Engineer: The target is the (S)-ureidoglycine aminohydrolase cupin domain-containing protein from Alphaproteobacteria.

Target sequence: MDALYFYDVTKLGTPEPGAPVPDRVVEGAPTNKTWEIEVTPDGSVSTGIWEVQGGAWRVVKETWEFCTIIEGESELIEDGKEPRRITVGDSFIMRPGHSYIWRVITPTKKIYVIREDV

Starting binder: SDEREQKIAITRSLMRMITRQIRDNEQAGVEAEARYERIMTNGELLALVGKSREQVEEDYLRAAAVWQAFIDRLETALRELEEELQRLLQ

Predicted starting complex, target first:
């Protein structure tokens, strides 16, 4: 195994397709794709690339996640707060135990690192 | 090998993700059925919906078919990952 891995959207394989739970959809018919690239041997940390298009849904976060937007544009909307626009180069943490709306403006792609107690 | 160990870890992680999605979709279906039953057994609620009884039933059955189709796809994906995991563990 090489000492370094470099994320490259042009060398991704077949994604795992997905979509939000229909009851959590608030606009359109969003769909997503996941390229899980690496997971620590104990399963507690995973990283990969994720893409979404086609609408808006309520995210219900059960894991800790750091991510960076690498393509496109979306909004994150916490209840009672103004939308926060996210676009290429933005990085943020999604904490477990929270929910909010993710609205896709243009197809959005992120590199993620997820940590989960195992 | 390191490559095989990574494939095992990735496969297990994807299986957890899909299992969570199945759980969430099943719960959504239970909640939708409960709402449907309340509407169909309460004339005041049915009147508030502004649809005929037949329209409410048709809308529910269409939605239920969508949930079931999505769950079926998720279960198929989970079985494929289980098969891959078995190949990797041999």
């Amino acid at each position: 195994m090489d000492a370094l891995y470099f994320y490259d959207v042009t060398k991704l394989g077949t994604p795992e397709p997905g979509a939000p739970v229909p009851d959590r959809v608030v606009e359109g018919a969003p769909t997503n794709k996941t390229w899980e690239i690496e997971v620590t041997p104990d399963g507690s940390v995973s990283t990969g690339i994720w893409e979404v298009q086609g609408g808006a849904w309520r995210v219900v976060k059960e894991t800790w996640e750091f991510c960076t937007i690498i393509e496109g544009e979306s909004e994150l909307i916490e209840d009672g707060k103004e939308p926060r626009r996210i676009t290429v180069g933005d990085s943020f943490i999604m904490r477990p135990g929270h929910s909010y709306i993710w609205r896709v403006i243009t197809p959005t792609k992120k590199i993620y690192v997820i940590r989960e107690d195992v | 090998s390191d490559e095989r160990e990574q494939k095992i870890a990735i496969t297990r992680s994807l299986m957890r993700m899909i299992t969570r999605q199945i759980r969430d979709n099943e719960q959504a279906g239970v909640e939708a059925e409960a709402r449907y039953e309340r509407i169909m057994t309460n004339g005041e609620l049915l009147a508030l919906v502004g649809k005929s009884r037949e329209q409410v039933e048709e809308d529910y059955l269409r939605a239920a078919a969508v949930w079931q189709a999505f769950i079926d796809r998720l279960e198929t994906a989970l079985r494929e990952l289980e098969e891959e995991l078995q190949r990797l563990l041999q």

Analyst: Every structure and effect on binding discussed here comes from calculation, with nothing measured in an experiment.

Engineer: The first round is A47->R, in the binder's second helix. What happens?

Analyst: Predicted affinity stays about the same. Neither alanine nor arginine makes steady contact with the target, so the added charge appears to have no partner. The starting design remains the running best.

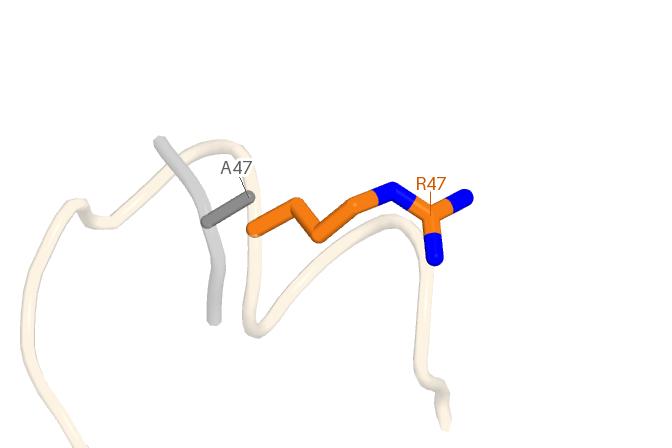
A47->R, with the old side chain gray and the new one orange; target residues, blue in close-ups, are too distant to be drawn here. These views use one predicted model apiece and draw its polar contacts as dashes; the description keeps to bonds found in a majority of the models.

Engineer: What about M17->H, in the first helix?

Analyst: The calculation has no real preference, so M17 stays. Methionine rests against target E16, while histidine finds no lasting contact. Elsewhere, binder R20 gains a salt bridge to target E62 and binder V66 meets target P22, which may offset the loss.

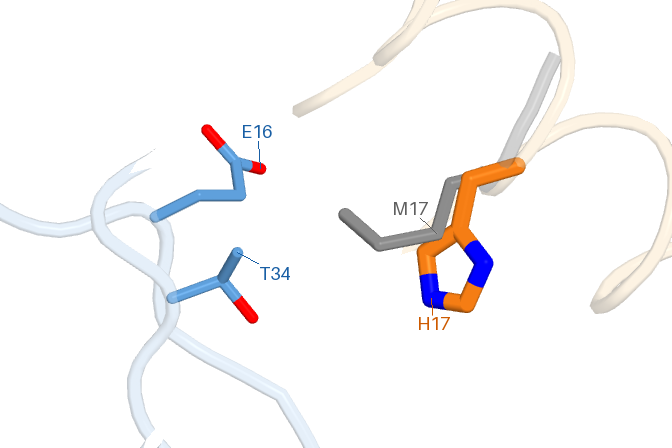
M17->H beside target E16 and T34.

Engineer: And D24->Y, farther along that helix?

Analyst: Predicted affinity decreases sharply, and D24 is retained. Aspartate forms a salt bridge with target R24, which an uncharged tyrosine cannot do. The mutant complex cannot be modelled reliably, however, so its contacts offer no firm explanation.

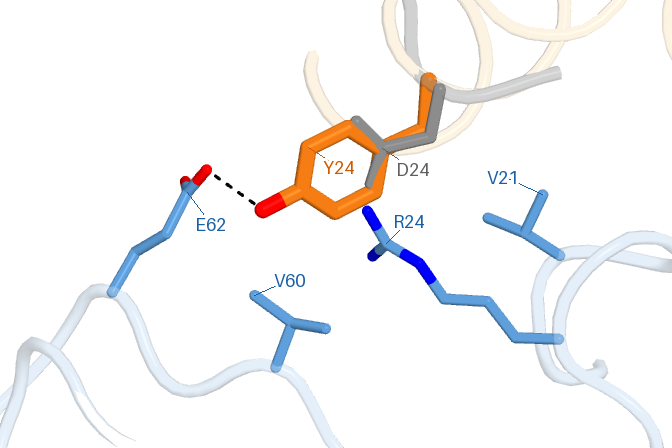
D24->Y with target V21, R24, V60 and E62.

Engineer: How does R16->K fare, also in the first helix?

Analyst: It comes out about level with the running best, which keeps R16. Lysine preserves the salt bridge to target E116 but loses arginine's hydrogen bond to the backbone of target G43. That bond seems to add little here.

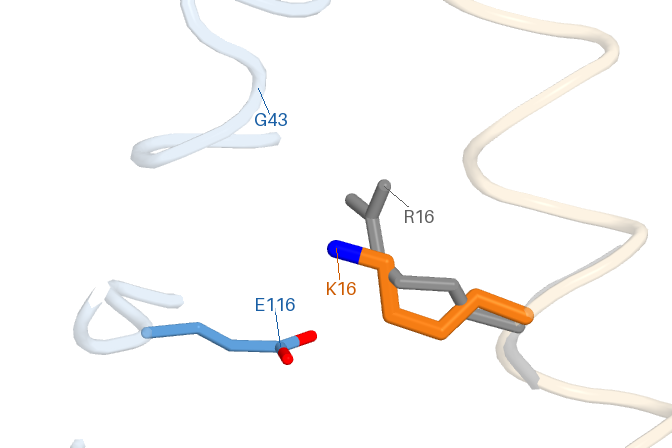
R16->K near target G43 and E116.

Engineer: In the third helix, what does W67->R do?

Analyst: Predicted affinity increases greatly, making this the running best. Tryptophan lies against target P22 and D23, whereas arginine forms a salt bridge with that aspartate. A positive side chain probably suits the carboxylate better than a large aromatic ring does. Other contacts shift too: binder D24 and V66 settle against target R24 and P22, respectively, while binder R16 loses its bridge to target E116 and binder M17 leaves target E16.

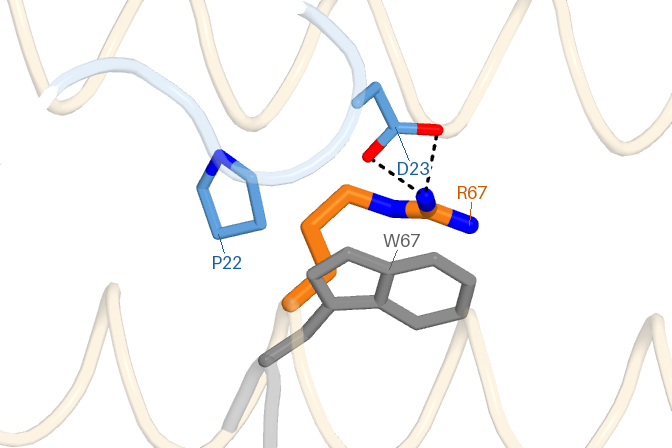
W67->R alongside target P22 and D23.

Engineer: The next round combines A28->V in the first helix with A77->R in the third. What is the result?

Analyst: The pair is strongly favored by the calculation, and both mutations carry forward. Valine keeps alanine's contact with target D23 and also reaches target V21. At binder position 77, alanine only grazes target E16, but arginine lies along it and forms a salt bridge. Binder R16 also gains packing against target G43 and V118. Added nonpolar contact and charge pairing could both help, but neither mutation is tested alone, so the credit cannot be assigned.

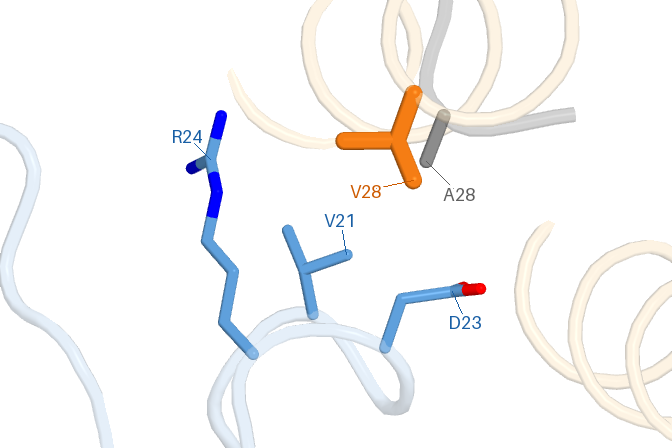
A28->V with target V21, D23 and R24.

Engineer: What follows from S13->F, in the first helix?

Analyst: Predicted affinity decreases, so S13 stays. Serine hydrogen-bonds to target E36 and touches target V39. Phenylalanine contacts both, plus target S46, but cannot make that bond. Binder R16 also loses its packing against target G43 and V118, although binder R20 gains a bridge to target E62. Covering a carboxylate without offering a polar partner may be the cost.

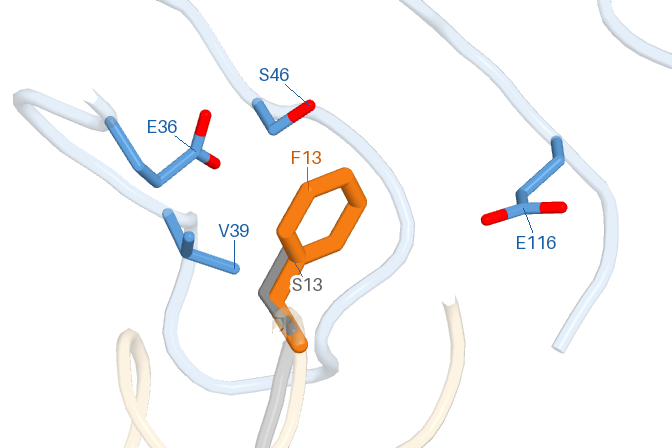
S13->F among target E36, V39, S46 and E116.

Engineer: And R23->H, in the same helix?

Analyst: There is little change in predicted affinity, and the mutation is not kept. Arginine's salt bridge to target E62 disappears, and histidine makes no steady contact in its place. Evidently a modelled salt bridge can be dispensable.

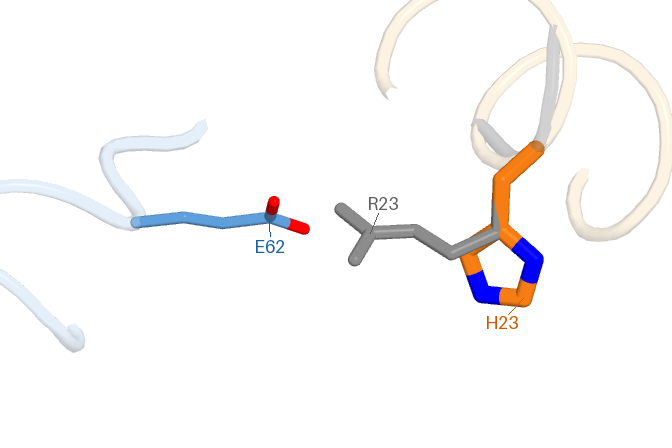
R23->H near target E62.

Engineer: How about F70->Q, in the third helix?

Analyst: The calculation rates it about equal, leaving F70 in place. The ring rests on target A19 and P22. Glutamine keeps the proline contact and hydrogen-bonds to the backbone of target P20, perhaps trading some nonpolar packing for a polar interaction of similar worth.

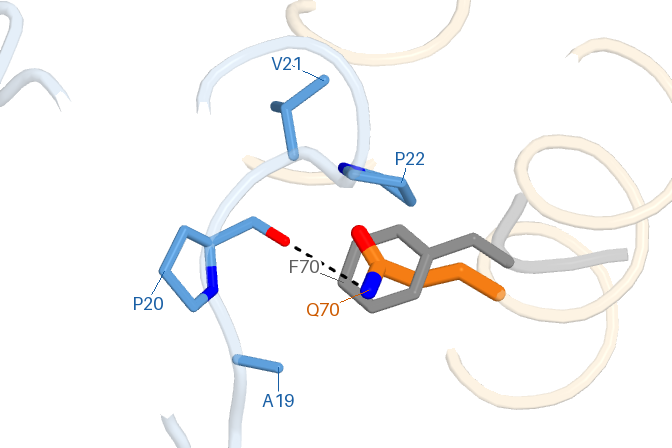
F70->Q beside target A19, P20, V21 and P22.

Engineer: Back in the first helix, what does N25->A give?

Analyst: Predicted affinity increases, and the mutation joins the running best. Both side chains touch target V21, but a small, helix-friendly alanine plausibly suits that nonpolar neighbor better than an amide. Nearby, binder Q21 gains a hydrogen bond to the backbone of target A19, and binder R20 and D24 come against target E62 and V21, respectively. Binder F70 loses contact with target A19.

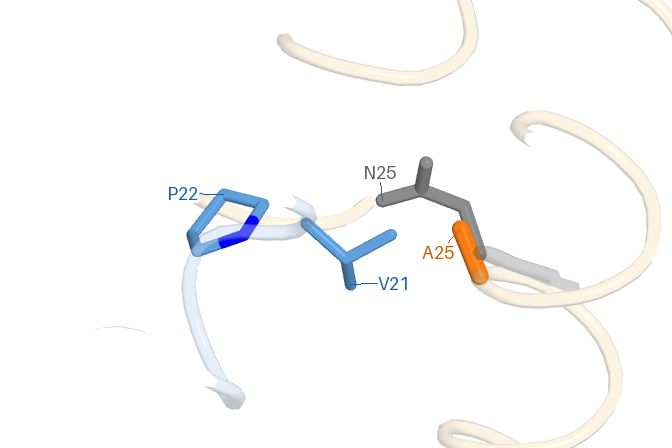
N25->A with target V21 and P22.

Engineer: Next door, what about D24->E?

Analyst: Predicted affinity holds steady, so D24 remains. Both acids touch target V21 and form a salt bridge with target R24. Glutamate avoids aspartate's close approach to the like charge of target E62, but with no apparent benefit.

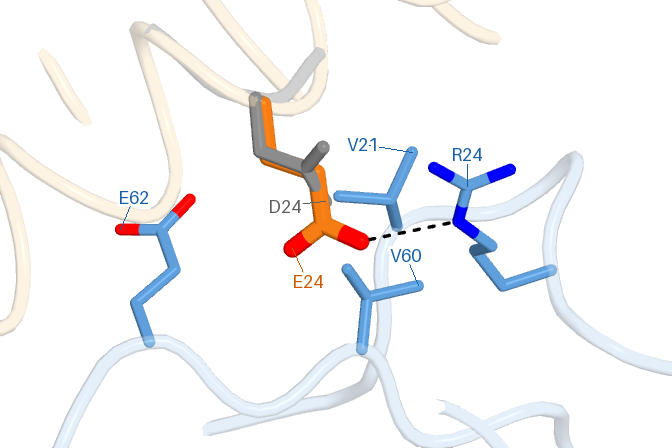
D24->E among target V21, R24, V60 and E62.

Engineer: What happens with L14->D, in the first helix?

Analyst: It is disfavored by the calculation, and L14 stays. Leucine lies against target E16 and E36, while aspartate puts a negative charge close to both, so repulsion is the likely cause. Binder R16 also loses its bridge to target E116, which is present again in the running best, and binder Q21 loses its bond to the target backbone.

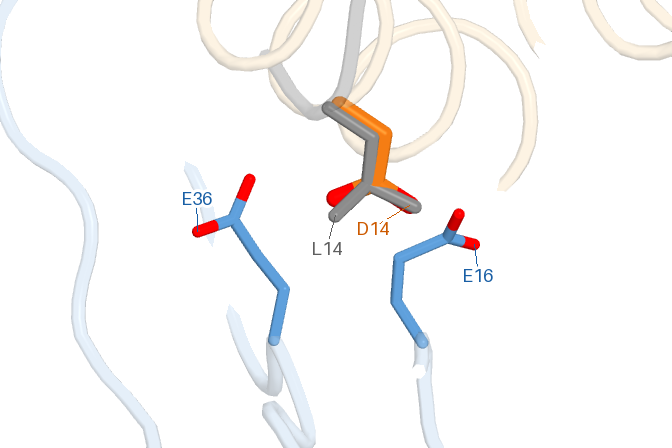
L14->D beside target E16 and E36.

Engineer: And R67->P, in the third helix?

Analyst: Predicted affinity decreases, so the running best keeps R67. Proline only brushes target D23, and the salt bridge is gone. Binder R77 also loses its packing against target E16. The missing charge pair probably matters, and proline may distort the helix as well.

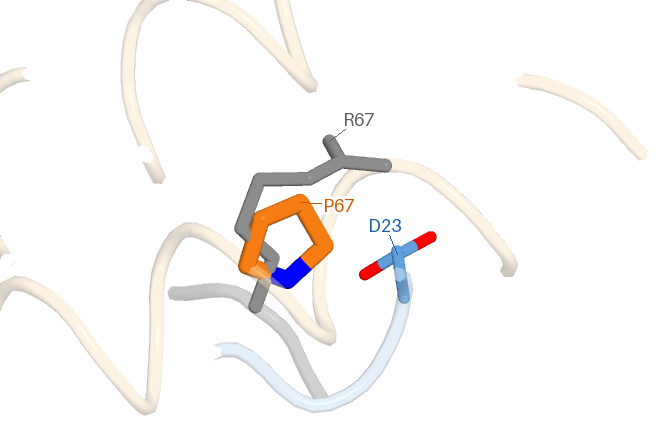
R67->P next to target D23.

Engineer: How does M17->L do, in the first helix?

Analyst: It makes no clear difference to predicted affinity and is not adopted. Methionine now only skims target E16 and T34, and leucine has no persistent contact. Together with the histidine result, this suggests that the position contributes little.

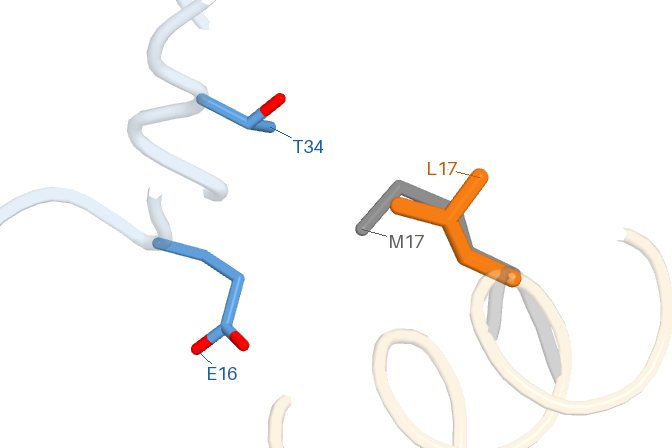
M17->L with target E16 and T34.

Engineer: What does the calculation say about D24->H?

Analyst: It is neither favored nor disfavored, and D24 stays. Histidine replaces the salt bridge with hydrogen bonds to target R24 and E62, and lies against both of them and target V60. A negative charge therefore seems unnecessary here. Tyrosine's poor result may instead reflect its size or shape, though that remains uncertain.

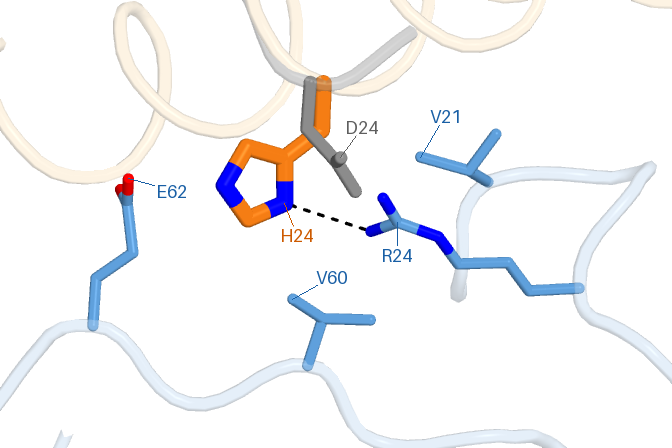
D24->H among target V21, R24, V60 and E62.

Engineer: One helical turn earlier, what about R20->N?

Analyst: Predicted affinity is essentially unchanged, so R20 remains. Arginine touches target E62 and bridges to target E116, which the shorter asparagine scarcely reaches. The contacts do not explain why that loss costs so little.

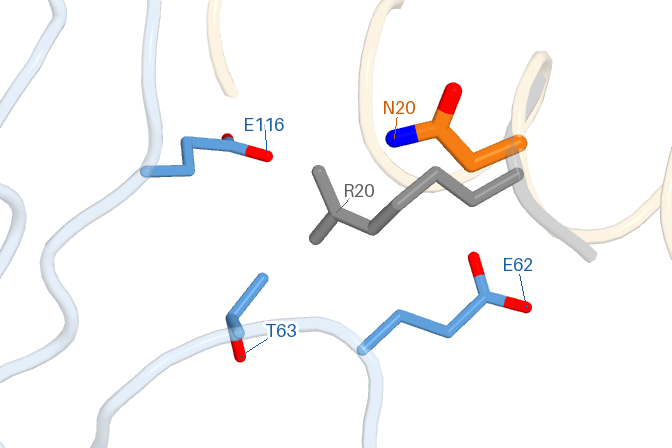
R20->N near target E62, T63 and E116.

Engineer: And A9->L, toward the start of the first helix?

Analyst: The calculation scores it much like the running best, which keeps A9. Leucine retains the contact with target V39 and adds target P41, but binder S13 and R16 lose packing against target V39 and G43, respectively. The gains and losses may cancel.

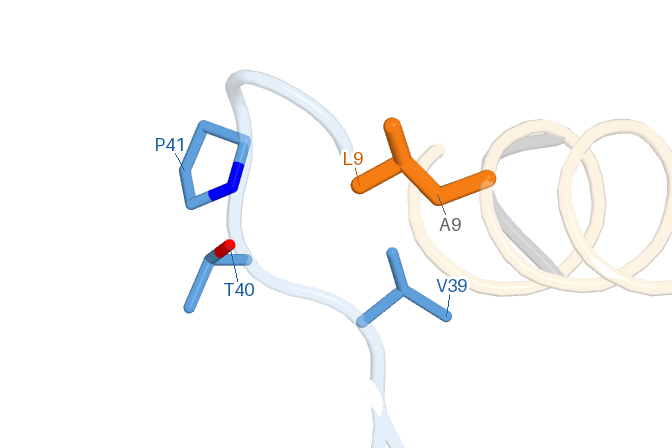
A9->L beside target V39, T40 and P41.

Engineer: What comes of S13->R, a turn farther on?

Analyst: Predicted affinity hardly moves, and S13 is retained. In place of serine's hydrogen bond, arginine forms salt bridges with target E36 and E116 and a hydrogen bond to target S46, while still touching target V39. The extra contacts bring no clear advantage. They do suggest that a large residue fits, so phenylalanine's problem is more likely its nonpolar, rigid ring.

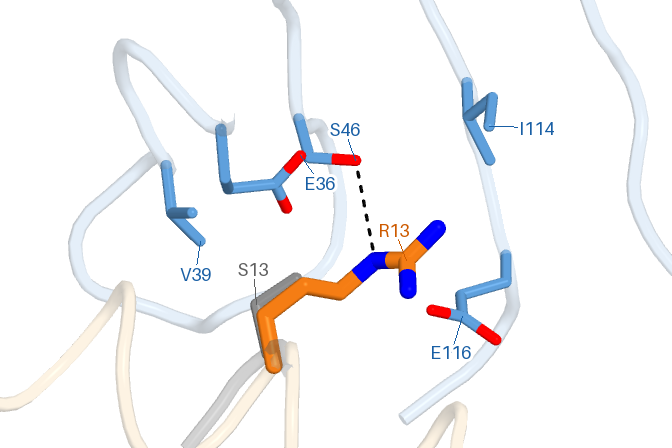
S13->R with target E36, V39, S46, I114 and E116.

Engineer: What about D2->S, at the binder's amino terminus?

Analyst: The mutation is neutral in the calculation and is not carried forward. Either residue makes only glancing contact with target M1, consistent with a position at the edge of the interface.

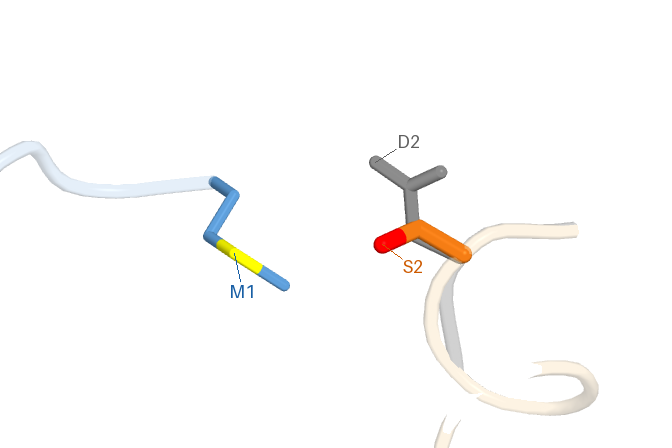
D2->S near target M1.

Engineer: Which design is best overall?

Analyst: The one carrying W67->R, A28->V, A77->R and N25->A. Its predicted affinity is far above that of the starting design, and its interface is modelled with confidence.

Final binder: SDEREQKIAITRSLMRMITRQIRDAEQVGVEAEARYERIMTNGELLALVGKSREQVEEDYLRAAAVRQAFIDRLETRLRELEEELQRLLQ

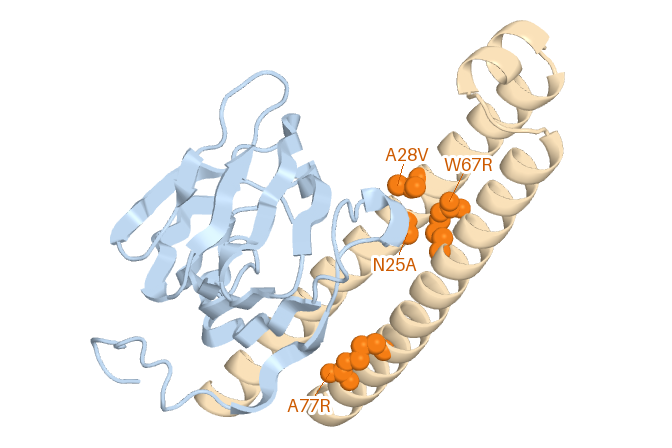
The whole final complex, with the target pale blue, the binder pale orange and the side chains that differ from the start as orange spheres.

Engineer: So what does this target want from a binder?

Analyst: The predictions favor positive charges on the binder's third helix facing target acids. The clearest case is binder R67 with target D23. Binder R77 pairs similarly with target E16, though its benefit is seen only together with binder V28. Around the target loop from P20 to D23, the favored design offers nonpolar side chains: a small A25, along with V28, V66 and F70, the last of which can also be glutamine.

Along the first helix, binder A9, I10 and L14 cover the target strand from E36 to V39, and binder R16 reaches target G43 and E116, with lysine an acceptable substitute. The calculation prefers a side chain that can hydrogen-bond at binder position 13, either serine or arginine, and accepts aspartate, glutamate or histidine at 24. Binder positions 2, 9, 17, 20, 23 and 47 tolerate the mutations tried, so more contacts alone need not raise predicted affinity.

The binder residues to avoid, according to the predictions, are an acid at 14 beside two target glutamates, phenylalanine at 13, tyrosine at 24, and tryptophan or proline in place of arginine at 67.